Student: How can a nanobody grip a site where an exposed strand and aromatic helix residues lie among charged side chains? The target is an endonuclease domain-containing protein from Alphaproteobacteria.

Target sequence: MRDRKPMRDGQDAGLARKLRRKANAPETAAWSALRTLRARGIAVRRQHPVGRHIVDFAIVRRRIVIEIDGGVHRLPEVALRDQQRQAAIESLGWRVIRIDAASAMNSGWLVAFLEKELGL

Starting nanobody: DVQLVESGGGLVQPGGSLRLSCAASGRTFSLSEMGWFRQAPGKEREFIGAIRLRDGSTYYALSEKGRFTISRDNSKNTLYLQMNSLRPEDTAVYYCAARDPRYTVVGAYGYWGQGTLVTVSS

Computed backbone of the complex, before any changes:
């Protein structure tokens, strides 16, 4: 399940913040690389709404969604739900690129891949 | 169901050149991307570059542009890494990797070779 809701009542605010930071480490690393693309004419938005979904990153002008994937390929049920989510986003005219979380933290790979993918 | 075997590593002098090979066997028809990585002692595995098997296009880590070239022999299912102007800091175990086609996640390299050692020293 890639759609996240804000933490609700009954949660320790400090614990919720800690859990969000752990879950977001690959996204934070990816953002550090993605934000540098603005100097090359590529504006990246993070936590961007697409239909009913909030996506990790979007390049609105190119209608590209970038999603950081924490290993869903290991569980068929999770993979199916991610496929359904991706299909819904694609039906709205977006291209979805799903990136492995460990590789998103490898800035050398991530920058090289994005330069190629975006034609930079 | 895919096996990767690197070869061509060895001792080379600074300024020298070396060509590594990666022989792929098994269900190689479905592979979408292959790449080269390296790991020096005490360091994390470093990305070198990759080739997309559909169209043969390549991309490289910025630090390696100009010295290393990836190519592929489609008829032999063999990936190459040509390394020129070698320096002592290029000493590492070099790994070939391939993307598992059963998953659409980019950067999820599911197949790895055993590695081949390259030592650059006078």
């Amino acid at each position: 399940m890639r759609d996240r809701k804000p933490m609700r009542d009954g949660q320790d605010a400090g614990l919720a913040r800690k859990l969000r930071r752990k879950a977001n480490a690959p996204e934070t690393a990816a953002w550090s690389a993605l934000r540098t693309l603005r100097a090359r004419g590529i504006a990246v938005r993070r936590q961007h709404p697409v239909g009913r979904h909030i996506v990790d990153f979007a390049i609105v002008r190119r209608r590209i969604v970038i999603e950081i994937d924490g290993g869903v390929h290991r569980l068929p049920e999770v993979a199916l739900r991610d496929q359904q989510r991706q299909a819904a986003i694609e039906s709205l005219g977006w291209r979805v690129i799903r990136i492995d979380a460990a590789s998103a933290m490898n800035s050398g790979w991530l920058v090289a891949f994005l330069e190629k993918e975006l034609g930079l | 169901d895919v096996q990767l075997v690197e070869s061509g590593g060895g001792l080379v002098q600074p300024g020298g050149s070396l060509r590594l090979s990666c022989a792929a066997s098994g269900r190689t028809f479905s592979l979408s991307e292959m790449g080269w990585f390296r790991q020096a002692p005490g360091k994390e595995r470093e990305f070198i570059g990759a080739i997309r098997l559909r169209d043969g296009s390549t991309y490289y880590a910025l630090s390696e542009k100009g010295r290393f070239t990836i190519s592929r022999d489609n008829s032999k299912n063999t990936l190459y890494l040509q390394m020129n102007s070698l320096r002592p800091e290029d000493t590492a175990v070099y790994y070939c990797a391939a993307r598992d086609p059963r998953y659409t996640v980019v950067g999820a390299y599911g197949y790895w070779g055993q590695g081949t050692l390259v030592t650059v020293s006078s």

Tutor: It has to cover nonpolar surface without stranding polar groups away from water. All structures and binding effects here are model predictions, so experiments might disagree. Numbering runs sequentially along each chain, with no antibody scheme.

Student: In the binder's CDR3, Val106 forms backbone hydrogen bonds with target Arg98 and Asp100 and rests against Trp109 and Phe113. What does V106A do?

Tutor: The mutant is far more likely to bind, by the model, and becomes the parent sequence. Alanine keeps the same contacts, so they don't explain the gain, though a smaller side chain may fit more comfortably.

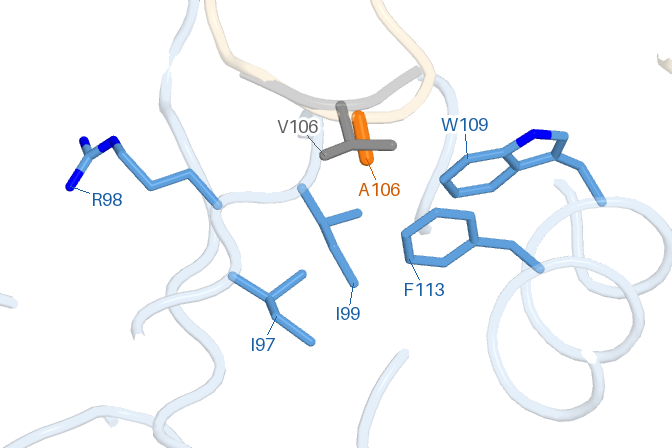
V106A is shown with the old side chain gray, the new one orange, and target residues including Arg98, Trp109 and Phe113 blue. Dashes in these pictures mark polar contacts in a single prediction; a bond that most other predictions lack is treated as absent in the text.

Student: Binder Gly107 hydrogen-bonds through its backbone to target Ser103. What about G107P?

Tutor: Predicted binding becomes far less likely, and the model cannot place the binder reliably. Proline lacks an amide hydrogen and restricts the backbone, either of which could disrupt this loop.

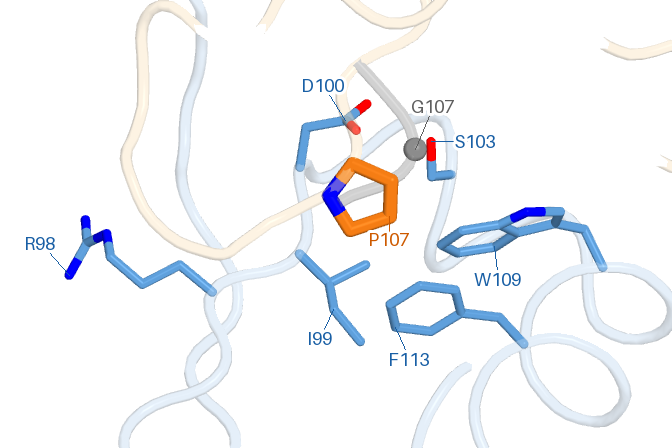
G107P appears near target Asp100, Ser103 and Trp109.

Student: And G107Y, at that same contact with target Ser103?

Tutor: The modelled chance of binding is about unchanged, so glycine stays. Tyr107 keeps that bond, touches target Ile97, Trp109 and Phe113, and pairs with the backbone of Arg98 and Asp100. Binder Ala106 gains contacts while Val105 loses some, suggesting that the loop slides along the strand in an even trade.

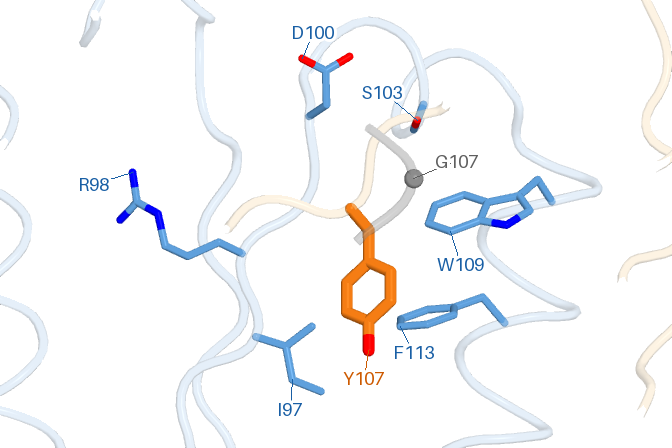
G107Y is drawn with target Ile97, Arg98, Trp109 and Phe113.

Student: In the parent sequence, CDR3's Tyr103 leans on target Val72. How does Y103S fare?

Tutor: It is more likely to bind, by the model, and is carried forward. Serine makes no lasting target contact, so perhaps the ring cost more to accommodate than its contact returned.

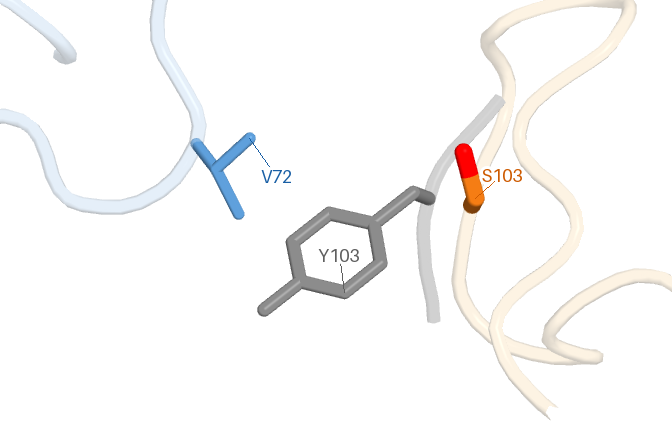
Y103S is shown beside target Val72.

Student: Also in CDR3, Arg99 has no stable target contact and Ala108 just grazes target Asp100. What comes of R99V+A108S?

Tutor: The model rates this mutant more likely to bind, and both substitutions join the parent sequence. Ser108 sits against target Asp100, while Val99 still has no regular partner. A hydroxyl may suit the acidic neighbour, or valine may help shape the loop, but neither can be credited alone.

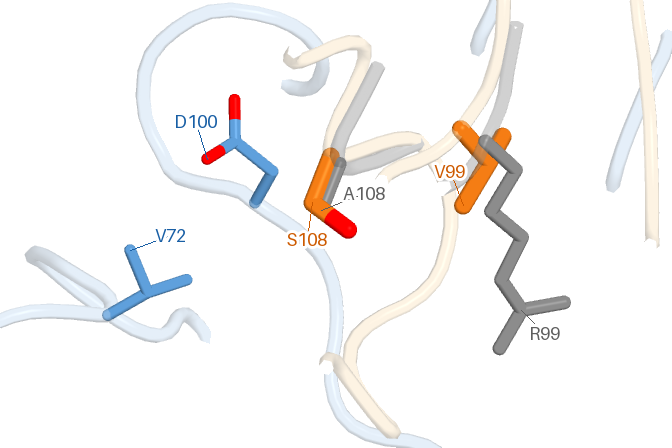
R99V+A108S appears with target Val72 and Asp100.

Student: With binder Ser108 against target Asp100, what does S108R do?

Tutor: Binding is predicted to be about as likely as before, and serine is retained. Arginine forms salt bridges with target Asp69 and Asp100 and hydrogen bonds to the backbone of Asp69 and Gly71. The cost of desolvating and immobilizing it may cancel those gains.

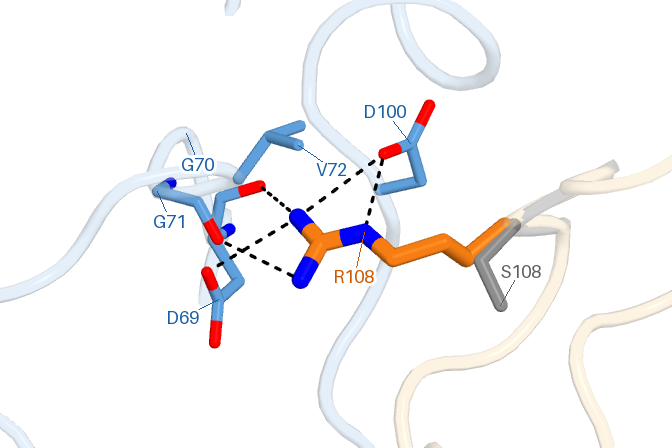
S108R is drawn with target Asp69, Gly71 and Asp100.

Student: Binder Val105 lies against target Asp69, Arg98, Ile99 and Asp100. What happens with V105E?

Tutor: This mutant is far less likely to bind, by the model, and has no dependable bound arrangement. A carboxylate would probably be repelled by the two aspartates.

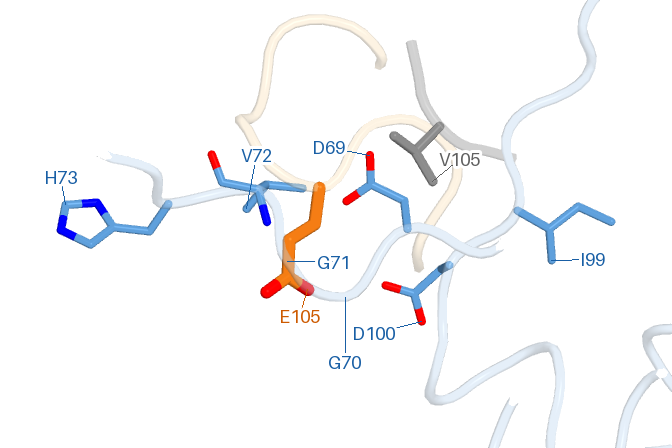
V105E is laid onto the parent's pose near target Asp69, Ile99 and Asp100.

Student: CDR2's Arg52 makes a salt bridge with target Glu117, and binder Ser108 touches target Asp100. What about R52V+S108Y?

Tutor: Computed binding is far less likely, and the binder's placement is uncertain. Losing the bridge or crowding the loop with tyrosine could contribute, but the pair doesn't separate them.

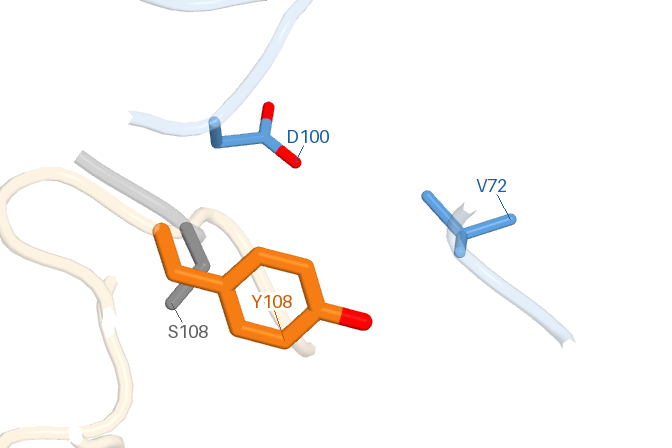
The S108Y substitution is shown with target Val72 and Asp100.

Student: Binder Ala106 pairs with the backbone of target Arg98 and Asp100, beside Trp109 and Phe113. How does A106P do?

Tutor: By the model, it is far less likely to bind, and no trustworthy complex emerges. Proline cannot donate a backbone hydrogen bond, so it probably breaks the strand pairing.

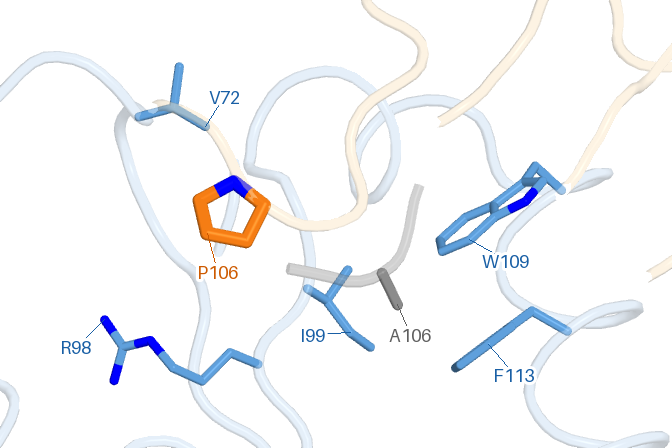
A106P is overlaid on the parent's pose near target Arg98, Trp109 and Phe113.

Student: Back at binder Gly107 and its bond to target Ser103, what does G107R give?

Tutor: A mutant far less likely to bind, by the model. Arg107 pairs with target Arg98 and Asp100 and meets Trp109 and Phe113, while binder Val105 loses contacts, much as with tyrosine. However, arginine drops the bond to target Ser103 and brings charge to a largely nonpolar patch, which may explain the difference.

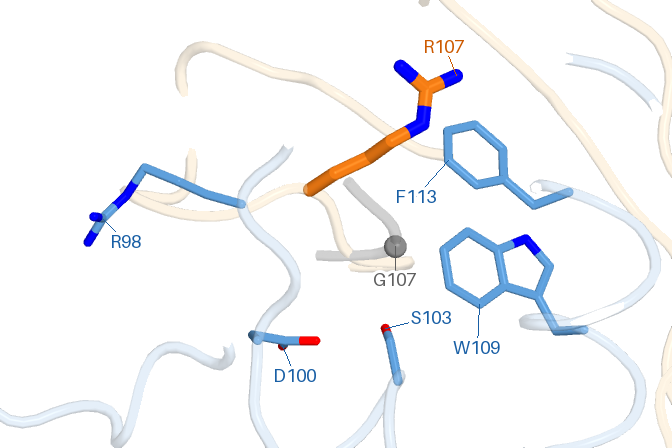
G107R appears with target Arg98, Asp100, Trp109 and Phe113.

Student: What if V105W replaces the binder valine that touches target Asp69 and Arg98 through Asp100?

Tutor: The predicted likelihood of binding falls sharply. The binder shifts position, and tryptophan holds no consistent target contact. The ring is presumably too large for valine's space.

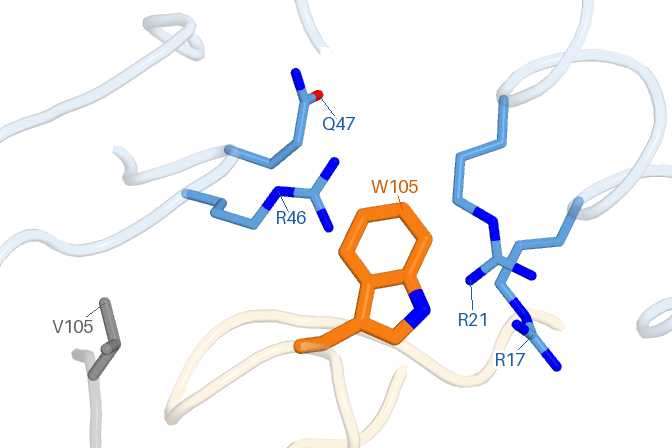
V105W is shown with the old binder laid onto the new pose, near target Arg17, Arg21, Arg46 and Gln47.

Student: R52E+A106P changes both the binder's bridge to target Glu117 and its residue paired with target Arg98 and Asp100. What follows?

Tutor: The model finds binding far less likely and settles on no clear complex. Glutamate might repel target Glu117, but A106P alone already does comparable harm, so the effect of R52E is unknown.

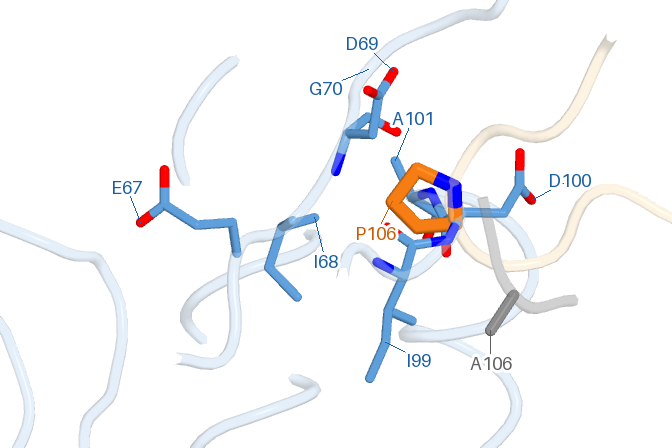
The A106P substitution is laid onto the parent's pose near target Asp69, Ile99 and Asp100.

Student: CDR2's Tyr59 hydrogen-bonds to target Trp109 and lies along Ala112, Phe113 and Lys116. And Y59V?

Tutor: It is less likely to bind, by the model. Valine reaches only target Ala112, which binder Phe47 no longer touches. Binder Tyr109 picks up a hydrogen bond and contact with target Trp109, apparently too little to replace the lost coverage of the helix.

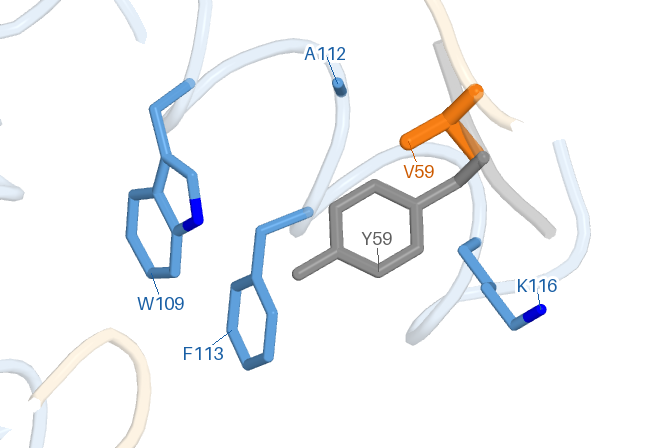
Y59V is drawn with target Trp109, Ala112, Phe113 and Lys116.

Student: What does R52Y do, given the binder arginine's bridge to target Glu117?

Tutor: The computed chance of binding stays about level, and the parent sequence keeps arginine. Tyrosine rests against target Lys116 instead, so the bridge seems replaceable, at least when another contact stands in.

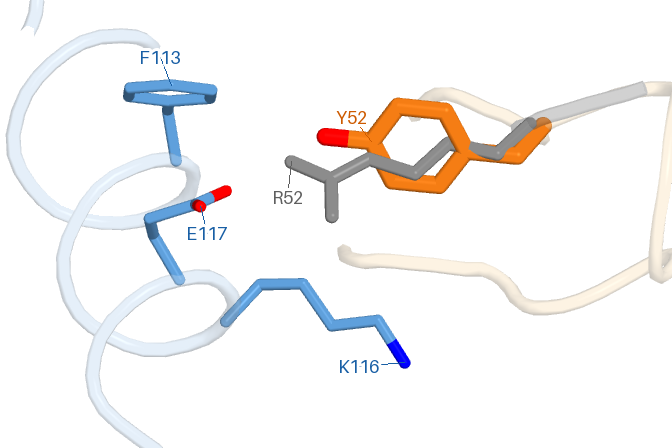
R52Y appears with target Phe113, Lys116 and Glu117.

Student: The binder's Ser103 has no persistent target contact. How does S103W fare?

Tutor: Binding becomes less likely in the prediction. Tryptophan touches target Val72, and binder Tyr109 meets target Trp109. As with the original tyrosine at this position, a bulky ring may burden the loop more than its contact helps.

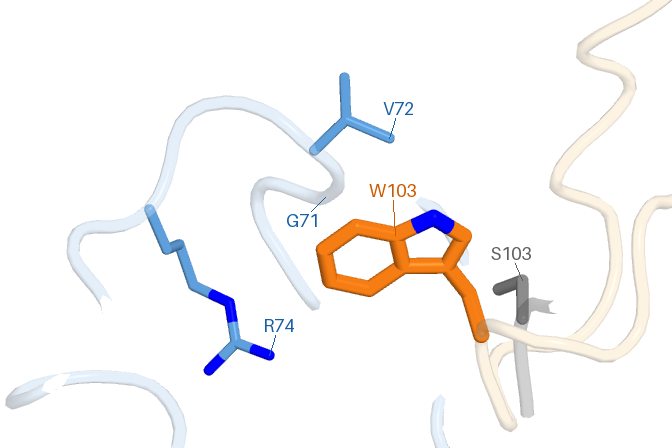
S103W is shown with target Gly71, Val72 and Arg74.

Student: Which design ranks highest overall?

Tutor: The one carrying R99V+Y103S+V106A+A108S. By the model it is far more likely to bind than the start, and its interface is confidently predicted.

Final sequence: DVQLVESGGGLVQPGGSLRLSCAASGRTFSLSEMGWFRQAPGKEREFIGAIRLRDGSTYYALSEKGRFTISRDNSKNTLYLQMNSLRPEDTAVYYCAAVDPRSTVAGSYGYWGQGTLVTVSS

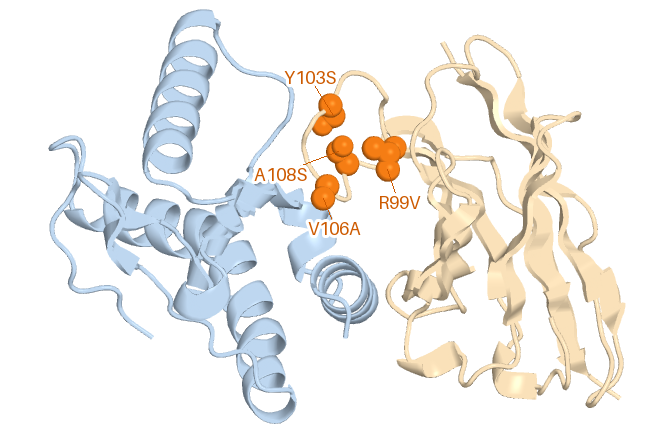
The whole final complex has the target pale blue and the binder pale orange, with side chains that differ from the start as orange spheres.

Student: So what does this target want from a binder?

Tutor: The predictions favor a compact CDR3 stretch laid along the target strand. Binder Val105 supplies a modest nonpolar side chain, Ala106 pairs with the backbone of target Arg98 and Asp100 while facing Trp109 and Phe113, and binder Gly107 bonds to target Ser103. Serine is preferred to large rings at binder position 103, and serine or arginine serves at 108.

On the target helix, the predictions favor binder Tyr59 over the shorter valine, with arginine or tyrosine at 52. The framework also takes part: Phe47 covers target Gly108, Trp109 and Ala112, and binder Arg45 makes a backbone hydrogen bond to target Asn106.

They disfavor proline at binder positions 106 and 107, arginine at 107, and an acidic or very bulky residue at 105. Extra contacts alone do not reliably raise predicted binding, and preserving the fit along the strand appears to matter more.